Q: A glutamate forms the very tip of this target, a tail fiber assembly protein, and a minibinder of 77 residues reaches toward it. How do the two meet?
Target: MKWNGDMWVDDPDAQRAKLVADATQHKTDLLNLADYKISILQDAVTYNLATDEESSMLESWRKFRVLVNRINENDPQNIIWPESPE
Starting binder: SRRRRLRRAFRERLRQFFQRAEELHAQGVSPKELVKLKEENFKRFSEEEPLSPFQRILYFSEFNYYFNQFIYEIQAQ

A: That glutamate is the target's E86. Arginines on the binder's first helix face it and the nearby E83 and S84, while the binder's third helix lies along a target helix bearing L19, D22, H26 and L33. All structures and binding changes here are computed, not measured, and reflect how a prediction model rates each interface. Each mutant is compared with the parent, the best design so far.

Q: What does F54M/Q55E do in the third helix?

A: It ranks far worse, and the model cannot place it with confidence. In the parent, F54 rests against the target's L33, Y36, K37, W61 and E86, and Q55 grazes E86. Methionine gives up a flat ring and glutamate brings acid near acid, so either swap could be responsible.

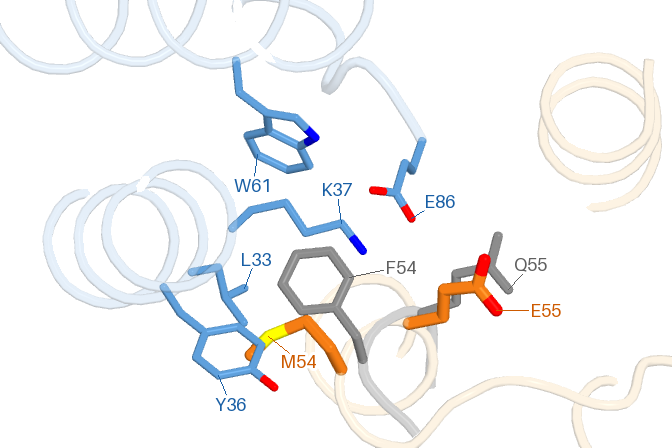
F54M/Q55E overlaid on the parent's pose near target L33, Y36 and E86, with old side chains gray, new ones orange and target residues blue. The close-ups each come from a single predicted structure, whose polar contacts are dashed; the description keeps to bonds found in a majority of the models.

Q: And Y66R/N68L, farther along that helix?

A: The ranking hardly moves, so the parent stays. Y66 only brushes the target's W81, and R66 finds no lasting partner. L68 settles against the target's D22, which N68 merely skims, while binder R7 loses its hydrogen bond to target S84.

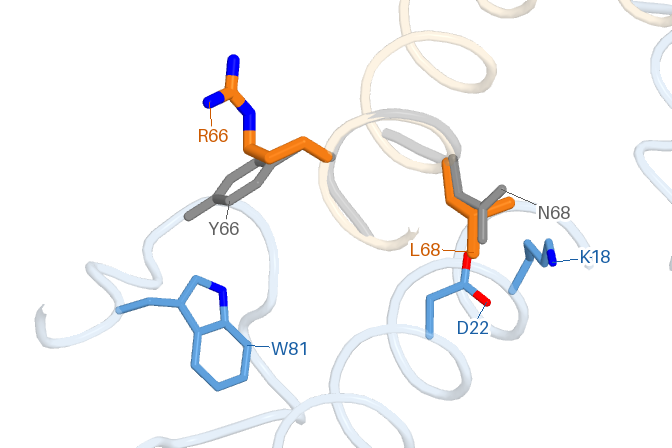
Y66R/N68L beside target K18, D22 and W81.

Q: How does F54I/Y66T fare?

A: It ranks worse and is dropped. I54 touches the same target residues as F54, and T66 makes no steady contact. Elsewhere some packing is gained, but binder R3 loses its salt bridge to target E53 and binder Y59 its hydrogen bond to the E86 backbone. A branched side chain may seat the helix differently from a ring, though neither swap is isolated.

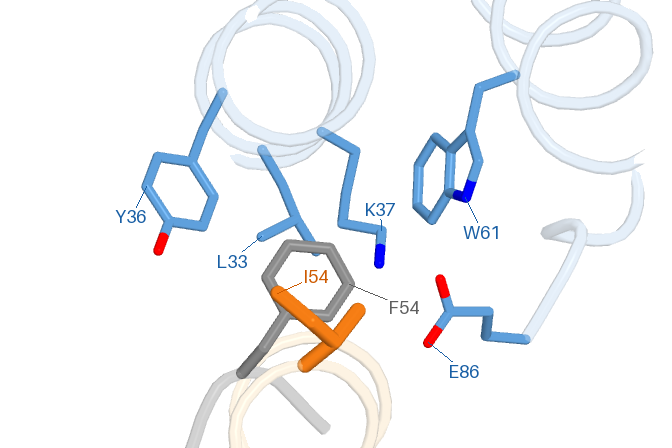
F54I among target L33, Y36, K37, W61 and E86.

Q: What about S61D/Q69E, also in the third helix?

A: Predicted binding is far worse, with no reliable pose. The parent's S61 lies lightly against the target's H26 and D29, and Q69 against its L19. Repulsion from D29 and a charge beside a leucine are both plausible costs.

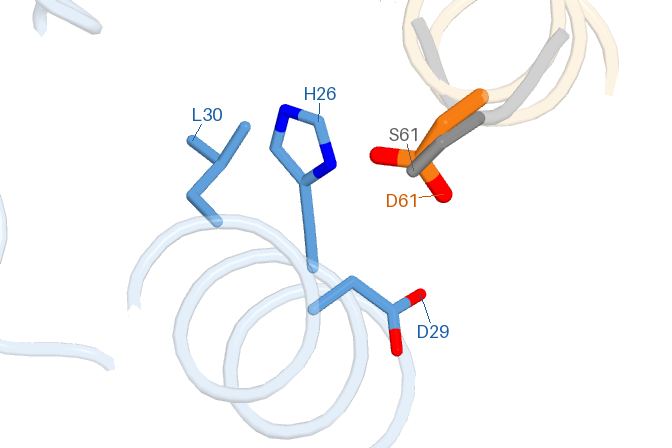
S61D near target H26, D29 and L30.

Q: Suppose the swaps are R7L/Y59F?

A: This mutant ranks far worse, and its placement is uncertain. R7, in the first helix, hydrogen-bonds to the target's S84 and E86 backbone, and Y59, in the third, also bonds to that backbone. Neither new side chain can make such bonds, which probably loosens the hold on the target's tail.

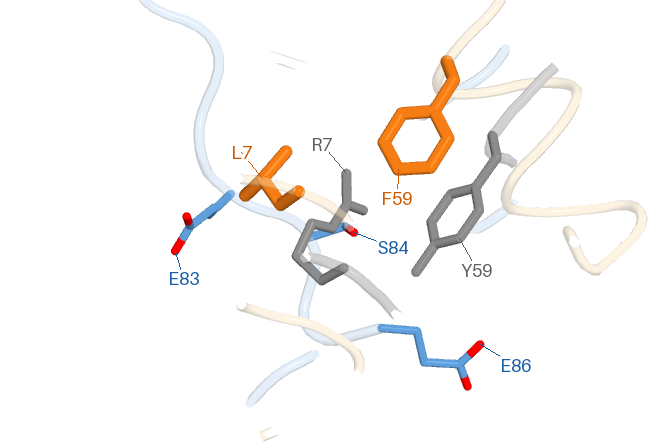
R7L/Y59F by target E83, S84 and E86.

Q: What comes of R11Q/K32E, in the first and second helices?

A: It ranks better and becomes the parent. R11's salt bridge to the target's E83 dwindles to a faint touch from Q11, and position 32 has no steady target contact before or after. Farther off, binder I71 gains contact with target W3, and binder Q75 with target K2. The local contacts don't explain the gain, but that salt bridge appears dispensable.

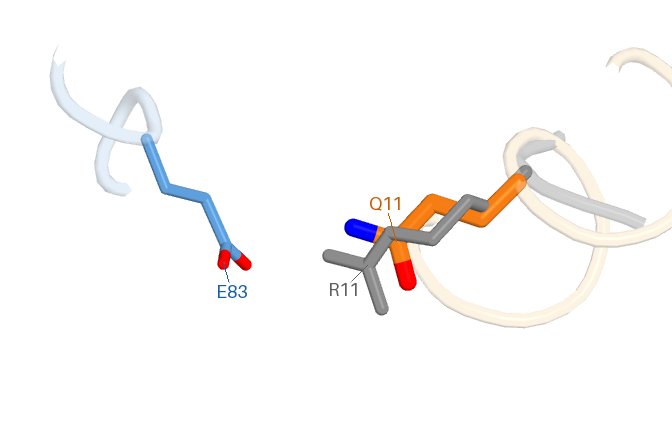
R11Q next to target E83.

Q: With those swaps in place, how does Q55K/Y65I do?

A: It is predicted to bind far worse. K55 gains hydrogen bonds to the target's S84 and E86 backbone, but I65 lacks the tyrosine's hydrogen bond to target W81 and its contact with D22. The binder shifts, and its R3 and R7 lose partners. Losing the large polar ring may outweigh whatever the lysine adds.

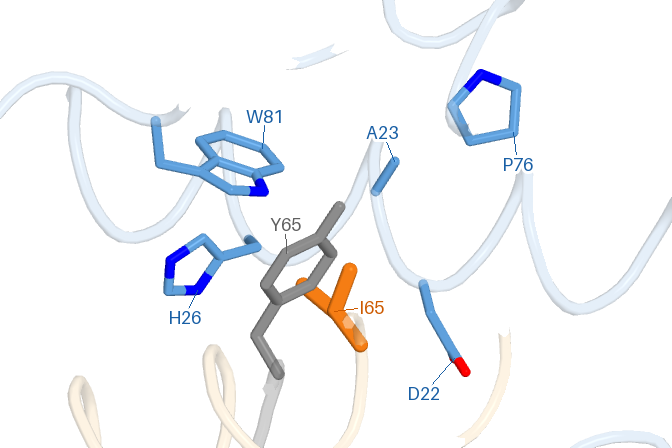
Y65I amid target D22, H26 and W81.

Q: And R3L/L58Y?

A: That pair ranks far worse. In the first helix, L3 still touches the target's E86 but cannot form R3's salt bridge to E53. In the third, Y58 leaves L58's partners L33 and E86 for the target's L30 and P82 backbone. Binder R7 also loses its hydrogen bonds to the tail, perhaps because the bulkier ring displaces it.

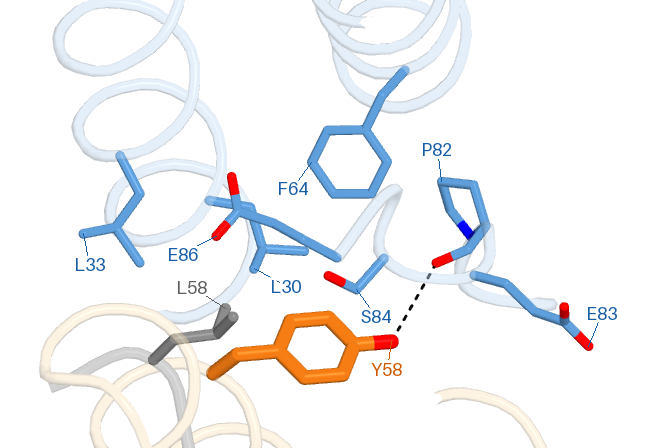
L58Y near target L30, L33, P82 and S84.

Q: Where does L58R/Y72L land?

A: It ranks far worse, without a trustworthy pose. The parent's L58 and Y72, both in the third helix, cover the target's L33 and L19 respectively. Putting a charge against one leucine and shrinking the cover on the other could each weaken hydrophobic packing.

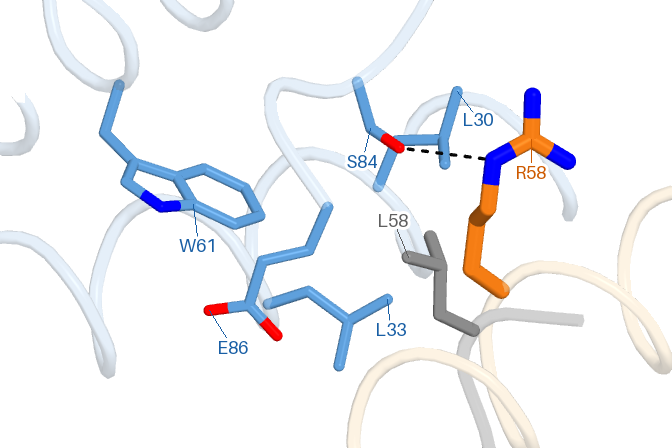
L58R by target L30, L33 and E86.

Q: What happens with R7S/Q11K in the first helix?

A: The prediction is far worse, and no convincing complex emerges. Serine is probably too short to reproduce R7's hydrogen bonds to the target's S84 and E86. Lysine restores a positive charge where Q11 grazes target E83, but that evidently doesn't compensate.

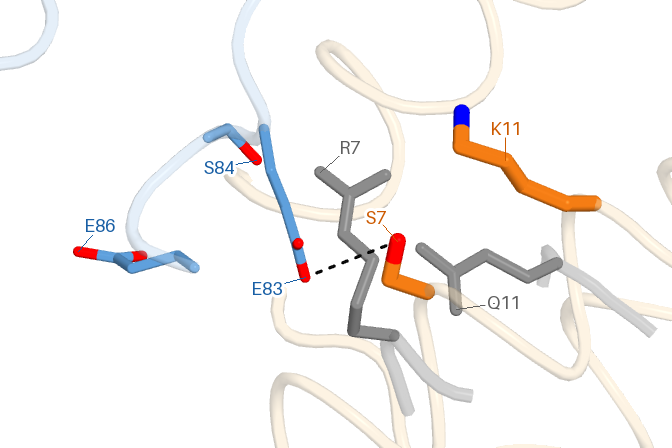
R7S/Q11K facing target E83, S84 and E86.

Q: What about N68S/Q69L in the third helix?

A: This one ranks better and takes over as parent. Where the old residues make only glancing contact, S68 hydrogen-bonds to the target's D22 and touches L19, while L69 nestles against L19 and Q77. The binder moves, bringing its I57 and L58 onto target D29 and giving up the bonds from R3 to E53 and R7 to S84. A small hydroxyl beside a nonpolar side chain seems to suit this spot, though the credit can't be divided.

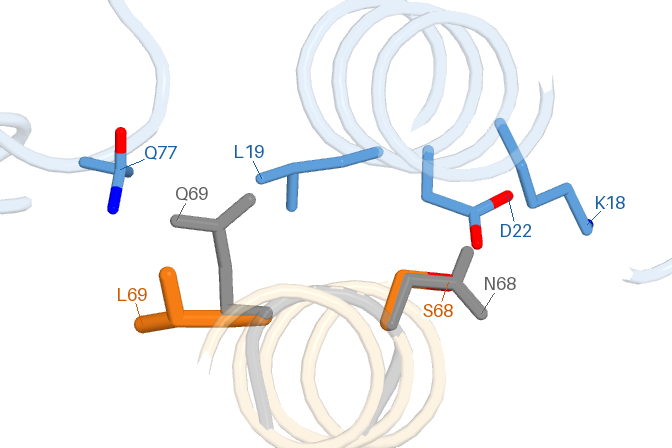
N68S/Q69L near target L19, D22 and Q77, with the old binder overlaid on the new pose.

Q: From there, how does S68W/L69S compare?

A: It ranks far worse. W68 lies against the target's W3 instead of L19 and D22, and S69 scarcely reaches L19. The pose changes, and binder I57 and L58 leave target D29. Likely the tryptophan is too bulky, the serine too small, or both.

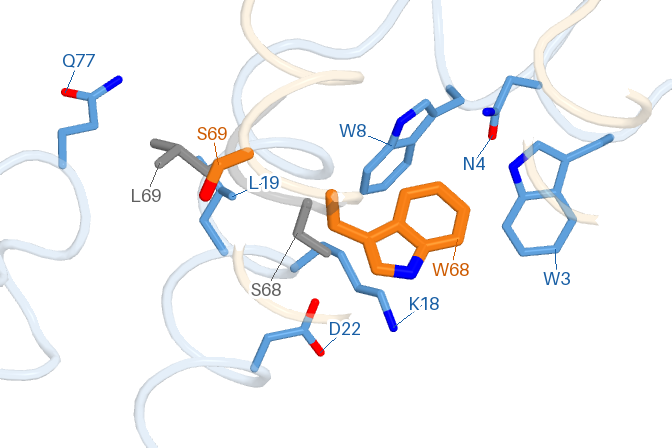
S68W/L69S among target W3, L19, D22 and Q77.

Q: And R3W/V35I, in the first and second helices?

A: It ranks about level, so the parent stands. The binder's W3 still touches target E86, shedding both arginine's salt bridge there and its unfavorable closeness to target K37; these may cancel. I35 loses valine's faint contact with target W8, and the pose shifts.

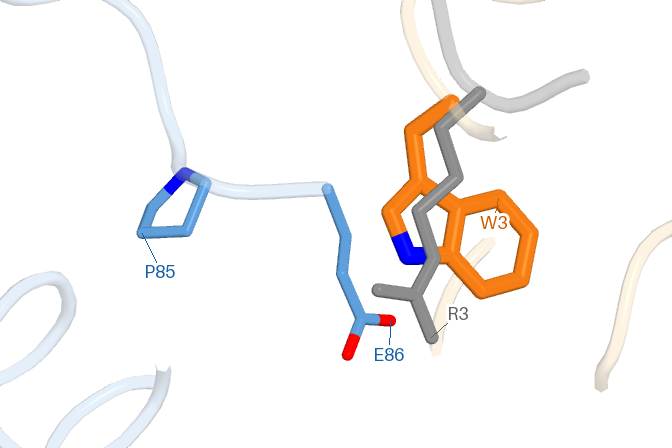
R3W by target P85 and E86, with the old binder overlaid on the new pose.

Q: What does S68D/E73Q bring to the third helix?

A: Predicted binding is essentially unchanged, and the parent is kept. D68 trades serine's hydrogen bond for a salt bridge to the target's K18, but sits close to the like-charged D22, so attraction and repulsion may balance. Q73 gives up only a slight touch on target Q77.

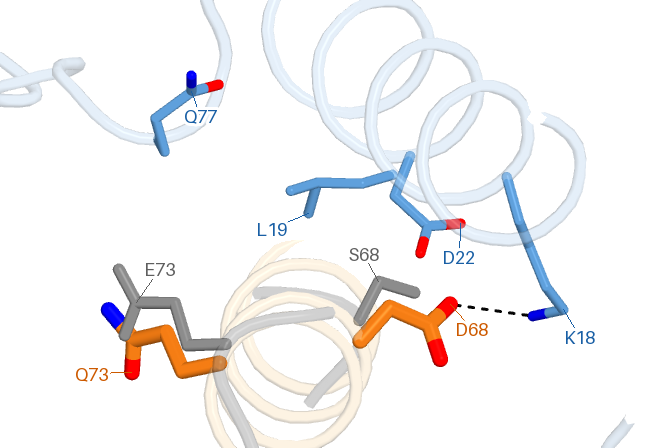
S68D/E73Q near target K18, D22 and Q77.

Q: How about F54M/Y65D?

A: It ranks far worse, with no dependable placement. In this parent, F54 lies on the target's L33 and Y36, while Y65 fits among L19, A23, I79 and W81 and hydrogen-bonds to the P76 backbone. A short acid should suit that largely nonpolar pocket poorly, but F54M also appears in an earlier mutant that ranks far worse, so either may contribute.

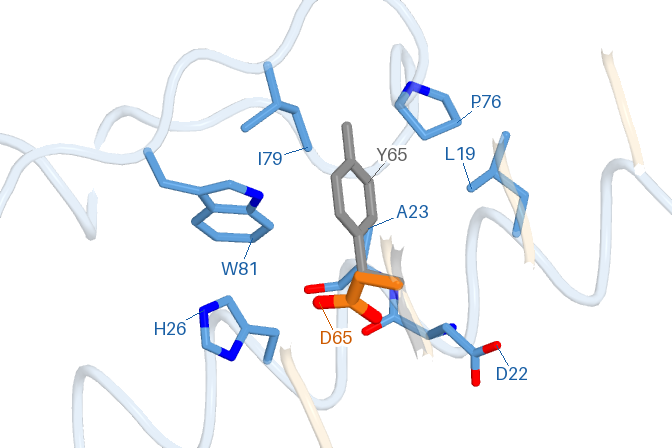
Y65D overlaid on the parent's pose among target L19, A23, P76, I79 and W81.

Q: And S68N/E73A?

A: The model ranks it far worse. N68 touches the target's G5 instead of bonding to D22, A73 loses the faint contact with Q77, and the shifted binder comes away from target Q25 and D29. Earlier parents carry N68, so any cost of asparagine probably depends on its neighbors or the pose, and E73A may share the blame.

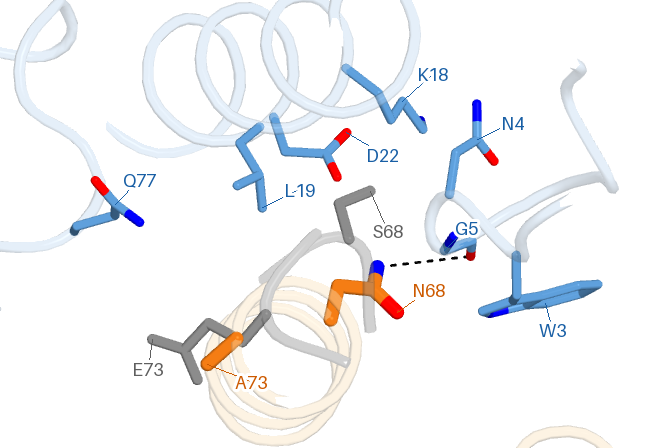
S68N/E73A near target G5, L19, D22 and Q77.

Q: Which design comes out best overall?

A: The one carrying R11Q/K32E/N68S/Q69L, which ranks far better than the start and has a confidently predicted interface.
Final binder: SRRRRLRRAFQERLRQFFQRAEELHAQGVSPEELVKLKEENFKRFSEEEPLSPFQRILYFSEFNYYFSLFIYEIQAQ

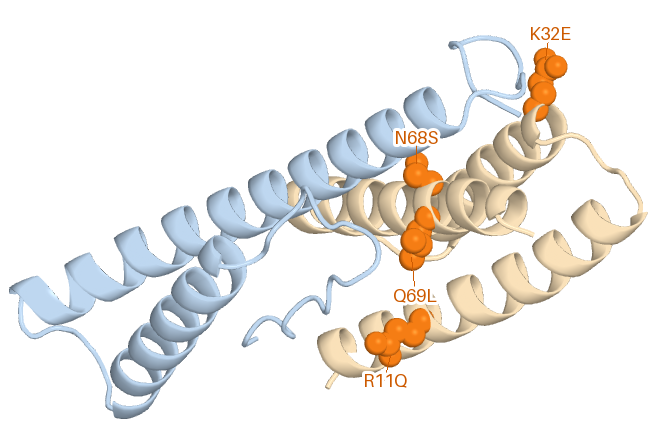
The final complex, with the target pale blue, the binder pale orange and side chains that differ from the start as orange spheres.

Q: So what does this target want from a binder?

A: The predictions favor a third helix that covers the target's nonpolar patches: aromatic F54 on L33 and Y36, aliphatic L58 on L30 and L33, Y65 in the pocket by I79 and W81, and L69 and Y72 around L19. Small hydroxyls fit between them, with binder S61 bonding to target H26 and D29, and binder S68 to target D22, although aspartate at 68 is tolerated. In the first helix, R7 seems worth keeping, since both mutants lacking it rank far worse, even though its bond to target S84 is gone in the final pose. Binder positions 3 and 11 look more forgiving.

The predictions argue against shrinking the rings at binder positions 54, 65 and 72, putting charge or extra bulk at 58, placing acids at 55, 61 or 69, and crowding 68 with tryptophan. Because every swap comes paired with another, each of these preferences remains an inference.